# Antibody mutations against a PadR transcription regulator domain

The target is the transcription regulator PadR N-terminal domain-containing protein.

Target sequence: MTLNRKFFLGFIRIHILHKASQGEIYGVQMIKELENHGYEVSPGTMYPILHALEREGFLKSRKENVQGKIRKYYRITGKGQKILTESRKKVSELTREIMV

Starting antibody Fv, with each chain numbered sequentially: VH: EVQLVESGGGLVQPGGSLRLSCAASGFTVSNYRIHWVRQAPGKGLEWVASIDPSSGDTSYADSVKGRFTISADTSKNTAYLQMNSLRAEDTAVYYCARGNSELEDEEYYGGFAYWGQGTLVTVSS VL: DIQMTQSPSSLSASVGDRVTITCRASQSILNNVAWYQQKPGKAPKLLIYSDDNLQSGVPSRFSGSRSGTDFTLTISSLQPEDFATYYCQQQRLFSATFGQGTKVEIK

All structures and binding outcomes here are computational predictions, and none comes from a laboratory measurement.

## 1. VH S54A and E102D, VL R92Y and L93N

In the starting design, the first baseline, VH Ser54 rests against target Lys69 and VH Glu102 grazes Arg71. In CDR-L3, VL Arg92 forms a salt bridge with target Glu40, and VL Leu93 lies against Val28, Ile31 and Pro43.

The mutant comes out behind in the prediction, with no reliable binding pose. Removing a charge pair and placing a polar amide on a hydrophobic patch are both plausible causes.

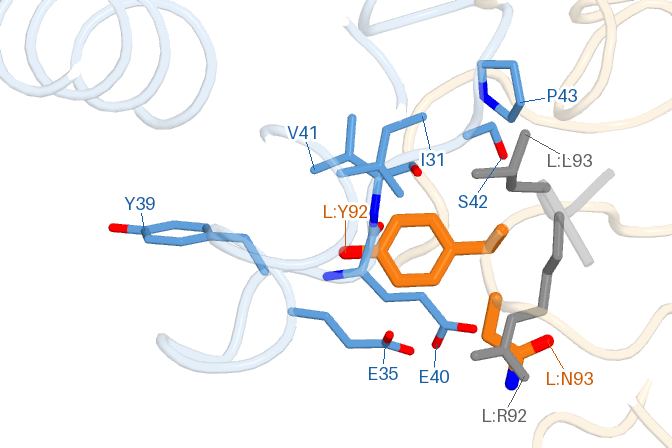
VL R92Y and L93N near target Ile31, Glu40 and Pro43, with old side chains gray, new ones orange and target residues blue. In every panel, a dashed line is a polar contact in that particular model; only those that persist from model to model count as bonds in the text.

## 2. VH N31Y, L103F, D105L and Y108M

VH Asn31 brushes target Gly68 and Lys69. In CDR-H3, Leu103 contacts target Ile70, Asp105 hydrogen-bonds to His51, and Tyr108 leans on Tyr47.

Predicted binding is reduced, and the antibody has no well-defined placement. Leucine cannot reproduce the aspartate's side-chain hydrogen bond and methionine lacks tyrosine's flat ring, so either loss may contribute.

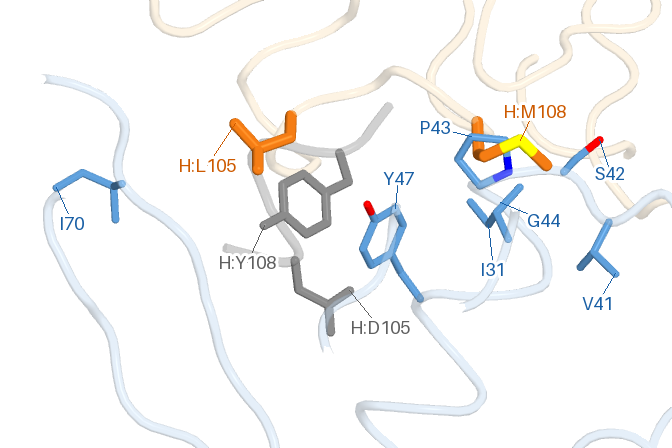
VH D105L and Y108M with target Pro43, Tyr47 and Ile70.

## 3. VH N100V, E102Q and D105Y, VL L30I

VH Asn100 and Glu102 lie at the fringe of target Pro43 and Arg71, respectively, while VH Asp105 bonds to His51. In CDR-L1, VL Leu30 nestles against target Ile12, Tyr39 and Val41, and its backbone hydrogen-bonds to Ser42 and Thr45.

This mutant ranks lower and yields no trustworthy pose. Isoleucine branches closer to the backbone than leucine and may fit this site poorly, although the VH mutations could equally be responsible.

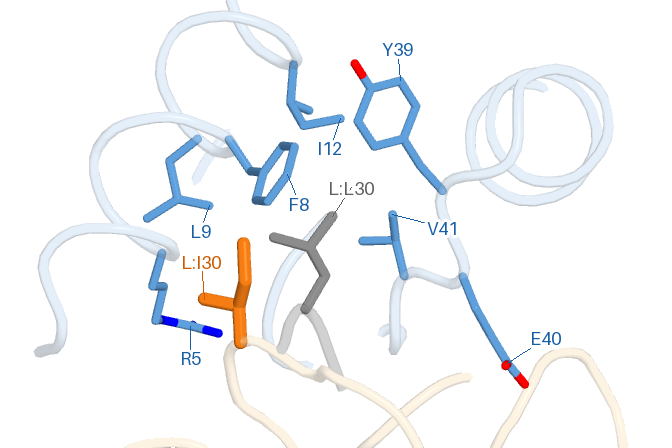
VL L30I among target Phe8, Ile12, Tyr39 and Val41.

## 4. VH E104R, VL L30V, N31K and L93M

VH Glu104 has no consistent target partner, and VL Asn31 only skims target Arg5, Thr45 and the Glu40–Ser42 loop. VL Leu30 and Leu93 occupy their hydrophobic patches.

Predicted affinity decreases, and the complex is left unresolved. Reshaping both leucines may loosen the packing, and added positive charge may suit a surface rich in lysine and arginine poorly.

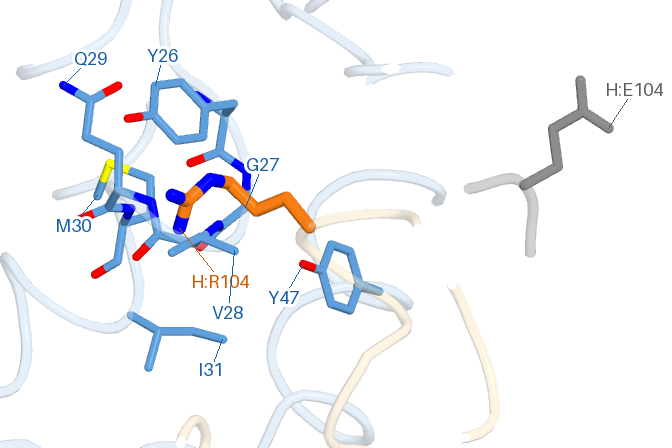
VH E104R beside target Tyr26, Val28 and Tyr47.

## 5. VH E102Q, VL N32S, S50T and L93A

VH Glu102 and VL Ser50 make only glancing contact with target Arg71 and Gly44, respectively. VL Asn32 sits against target Gly44 and hydrogen-bonds to Ser42 and Thr45, while VL Leu93 covers Val28, Ile31 and Pro43.

The combination is predicted to diminish binding and gives no dependable pose. Serine may be too short for the asparagine's bonds, and alanine would leave much of the leucine's patch uncovered.

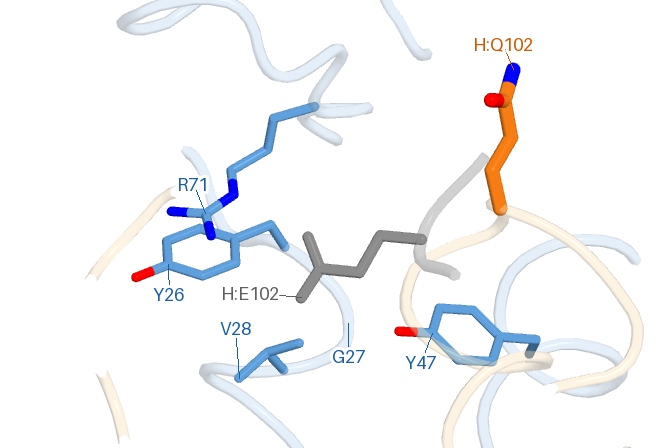
VH E102Q near target Tyr26, Tyr47 and Arg71.

## 6. VH N31T and E102D, VL I29E and N31I

VH Asn31, VH Glu102 and VL Asn31 touch the target only lightly. VL Ile29 lies along target Asn4, Arg5 and Phe8, with a backbone hydrogen bond to Arg5.

The mutant comes out ahead in the prediction and becomes the baseline. VL Glu29 keeps that bond, adds one to the Arg5 backbone and contacts Thr2 in place of Phe8. VL Ile31 meets target Ser42, VH Thr31 meets Gly68, and VH Asp102 pairs its backbone with that of Ile70. VH Glu107 also gains a salt bridge with target Lys69. Added polar bonding probably helps, though no mutation can be credited alone.

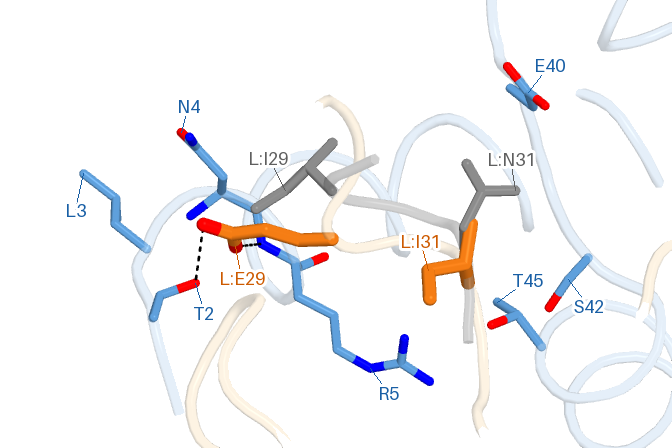
VL I29E and N31I with target Thr2, Asn4, Arg5 and Ser42.

## 7. VH Y108W, VL S28A, L30H and Q91N

VH Tyr108 now lies against target Val28, Pro43 and Tyr47, and VL Leu30 against Arg5, Ile12 and Val41. VL Ser28 is marginally in contact with target Glu40, as is VL Gln91 with Ser42 and Pro43.

Predicted affinity decreases sharply, and no credible pose emerges. A polar histidine in the leucine's site or a bulkier ring at VH 108 could disturb the fit.

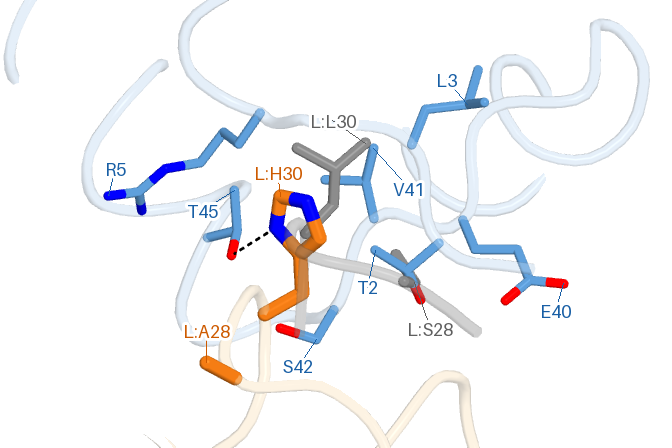
VL L30H and S28A near target Arg5, Glu40 and Val41.

## 8. VH S55E, E106D and Y109L, VL Q91E

VH Ser55 grazes target Gln67, VH Glu106 has no stable partner, and VL Gln91 skims Ser42 and Pro43. VH Tyr109 rests on target Pro43, Gly44 and Tyr47.

Predicted binding is greatly improved, and all the mutations are carried forward. VH Glu55 and Asp106 form salt bridges with target Arg71 and Lys72, respectively, and the VL Glu91 backbone bonds to Ser42. VH Leu109 loses steady contact, but VH Leu103 settles onto target Val28 and Pro43. The backbone pairing of VH Asp102 disappears. Charge complementarity with the target's basic strand is a likely source of the gain.

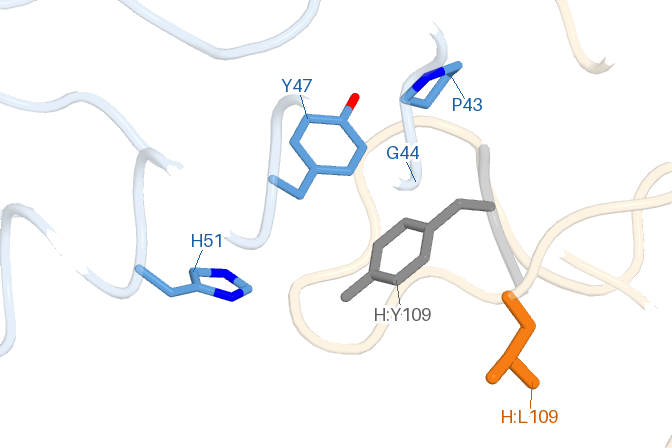
VH Y109L with target Pro43, Gly44, Tyr47 and His51.

## 9. VH T31H, E55H, D106Y and Y108L

VH Glu55 and Asp106 hold the new salt bridges. VH Thr31 brushes target Gly68 and Lys69, and VH Tyr108 covers Pro43, Gly44 and Tyr47.

The mutant ranks far lower. VH His31 hydrogen-bonds to the target Gly68 backbone and VH His55 to Gln67, but both salt bridges are gone. VH Tyr106 scarcely reaches target Ile70, VH Leu108 disengages, and VH Leu103 leaves its patch. The new hydrogen bonds apparently cannot offset the lost charge pairing and packing.

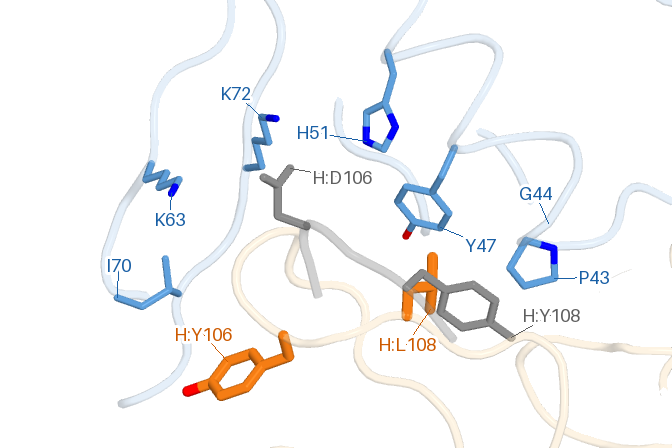
VH Y108L and D106Y with target Pro43, Tyr47, Ile70 and Lys72.

## 10. VH D52G and L103Y, VL L30N and I31V

VH Asp52 pairs with target Lys69, and VH Leu103 contacts Val28, Pro43 and Tyr47. VL Leu30 is surrounded by target Phe8, Leu9, Ile12, Tyr39 and Val41, while VL Ile31 touches Glu40.

These mutations are predicted to diminish binding severely, leaving the pose uncertain. Asparagine is close to leucine in size but polar, so burying it is probably costly. Glycine at VH 52 also removes a charge partner.

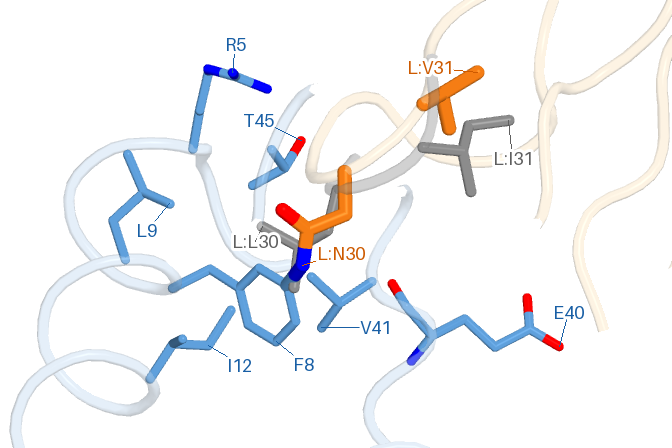
VL L30N and I31V near target Phe8, Leu9, Ile12 and Glu40.

## 11. VH D106I and Y108I, VL Q90R and F94K

VH Asp106 pairs with target Lys72, and VH Tyr108 spans Pro43, Gly44 and Tyr47. VL Gln90 hydrogen-bonds to target Glu40, and VL Phe94 lies on Val28 and Lys32.

Predicted binding is reduced. VH Ile106 contacts target Lys63, Ile70 and Arg71, VH Ile108 retains Pro43 and Tyr47, and VL Arg90 gains a salt bridge with Glu40. However, VL Lys94 brings a like charge close to target Lys32, and VH Leu103 again loses its packing. These costs and the missing acid at VH 106 plausibly outweigh the gains.

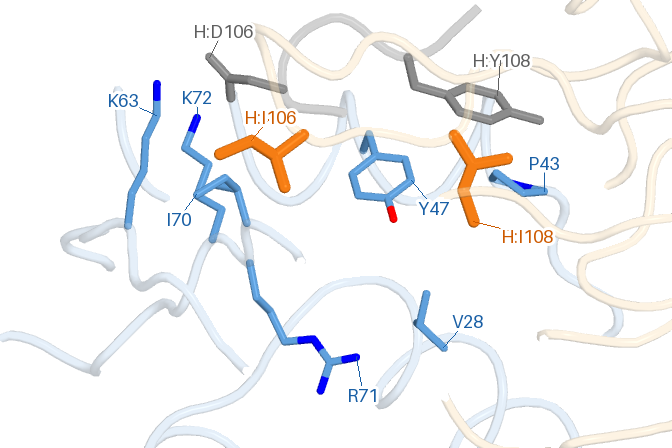
VH D106I and Y108I with target Pro43, Tyr47, Ile70 and Lys72.

## 12. VH D52E

VH Asp52, in CDR-H2, forms a salt bridge with target Lys69.

Predicted binding is essentially unchanged, so the baseline keeps aspartate. Glutamate makes the same salt bridge, suggesting that the flexible lysine accommodates either length of acid.

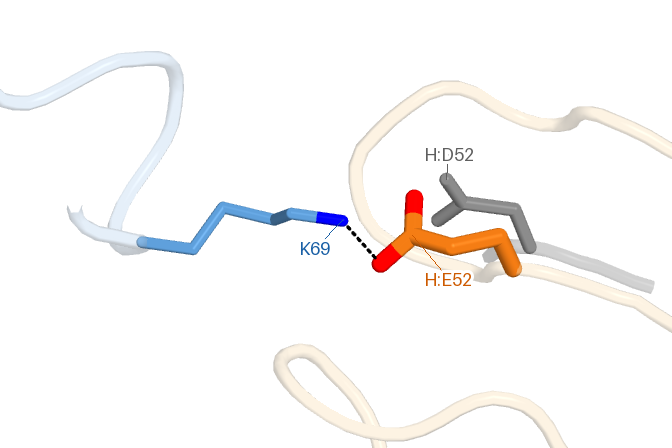
VH D52E and target Lys69.

## 13. VH L103R

VH Leu103 sits on target Val28 and Pro43, with a backbone hydrogen bond to Tyr47.

The mutation is predicted to boost binding and enters the baseline. VH Arg103 hydrogen-bonds to the target Gly68 backbone, and neighboring contacts rearrange. VH Glu104 and Asp105 engage target Lys63, through a backbone bond and a salt bridge respectively, and VH Ser54 bonds to Lys69. Salt bridges from VH Glu104 to target Arg71 and from VH Asp106 to Lys72 are lost. The gain belongs to this single mutation, but may reflect a repositioned CDR-H3 as much as arginine's own bond.

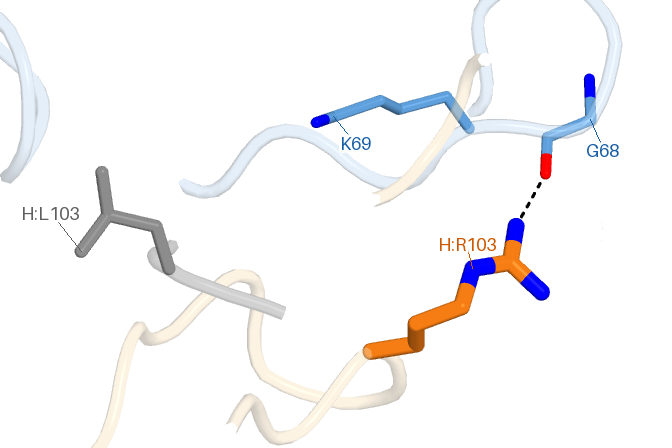
VH L103R with target Gly68 and Lys69.

## 14. VH D105S, VL S28R, L30D and L93F

VH Asp105 pairs with target Lys63, and VL Ser28 bonds to the Glu40 backbone. VL Leu30 contacts target Ile12, Tyr39 and Val41, and VL Leu93 contacts Val28, Ile31 and Pro43.

The mutant comes out far behind in the prediction, without a reliable pose. A charge in the hydrophobic site of VL 30 is a likely liability, perhaps compounded by the missing salt bridge and a larger ring at VL 93.

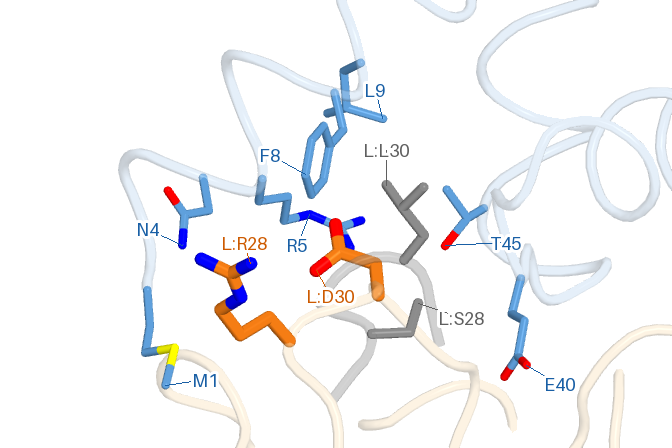
VL L30D and S28R near target Arg5, Phe8, Leu9 and Glu40.

## 15. VH E55F, D57Q and Y108I, VL E29D

VH Glu55 hydrogen-bonds to target Tyr26, touches Val28 and pairs with Arg71, while VH Asp57 pairs with Lys32. VH Tyr108 lies on target Val28 and Pro43, and VL Glu29 engages Asn4 and Arg5.

Predicted affinity decreases steeply, and the baseline stands. VL Asp29 preserves the glutamate's contacts, which points toward the VH mutations. VH Phe55 lies against target Val66, Gln67, Lys69 and Arg71, VH Gln57 loses steady contact, and VH Ile108 shifts to Tyr47. Nonpolar packing seems a poor substitute for the CDR-H2 salt bridges.

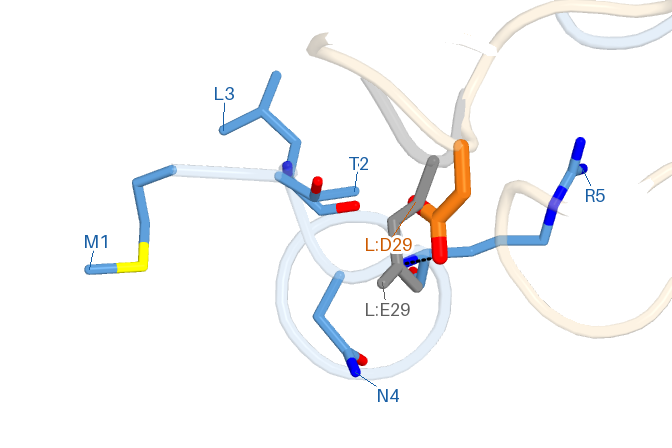
VL E29D beside target Thr2, Asn4 and Arg5.

## What the predictions favor

The best design is mutant 13, which ranks far higher than the start and has a confidently modelled interface. It carries VH N31T, S55E, E102D, L103R, E106D and Y109L, with VL I29E, N31I and Q91E.

Final sequence: VH: EVQLVESGGGLVQPGGSLRLSCAASGFTVSTYRIHWVRQAPGKGLEWVASIDPSEGDTSYADSVKGRFTISADTSKNTAYLQMNSLRAEDTAVYYCARGNSDREDDEYLGGFAYWGQGTLVTVSS VL: DIQMTQSPSSLSASVGDRVTITCRASQSELINVAWYQQKPGKAPKLLIYSDDNLQSGVPSRFSGSRSGTDFTLTISSLQPEDFATYYCQQERLFSATFGQGTKVEIK

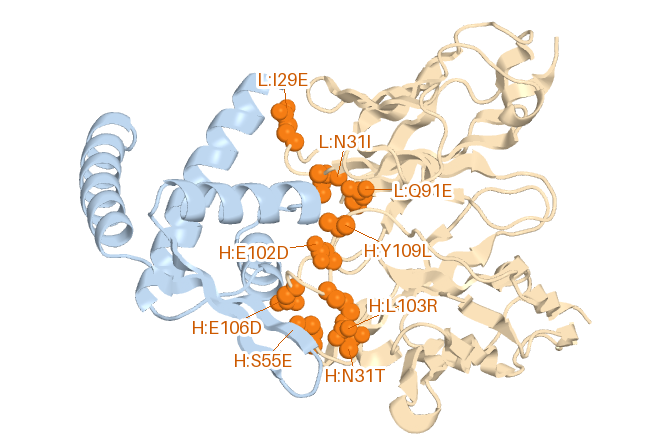
The final complex, with the target pale blue, the binder pale orange and side chains that differ from the start shown as orange spheres.

The predictions favor a hydrophobic core supplied largely by VL: Leu30 against target Ile12, Tyr39 and Val41, and Leu93 against Val28, Ile31 and Pro43, joined by VH Tyr108. Every mutant altering one of these ranks lower, although always with other mutations present. Hydrogen bonds from VL Leu30, Asn32 and Glu91 secure the target's Ser42–Thr45 stretch, and VL Glu29 bonds to Arg5.

Around this core, the target's basic residues favor acidic partners. VH Glu55 and Asp106 pair with target Arg71, VH Asp57 with Lys32, and VH Asp105 with Lys63. Positive charge suits particular places, with VH Arg103 reaching the target Gly68 backbone and VL Arg92 pairing with Glu35.

On this evidence, a binder should avoid polar or reshaped side chains at the VL leucines, loss of the VH acids, and positive charge beside target Lys32.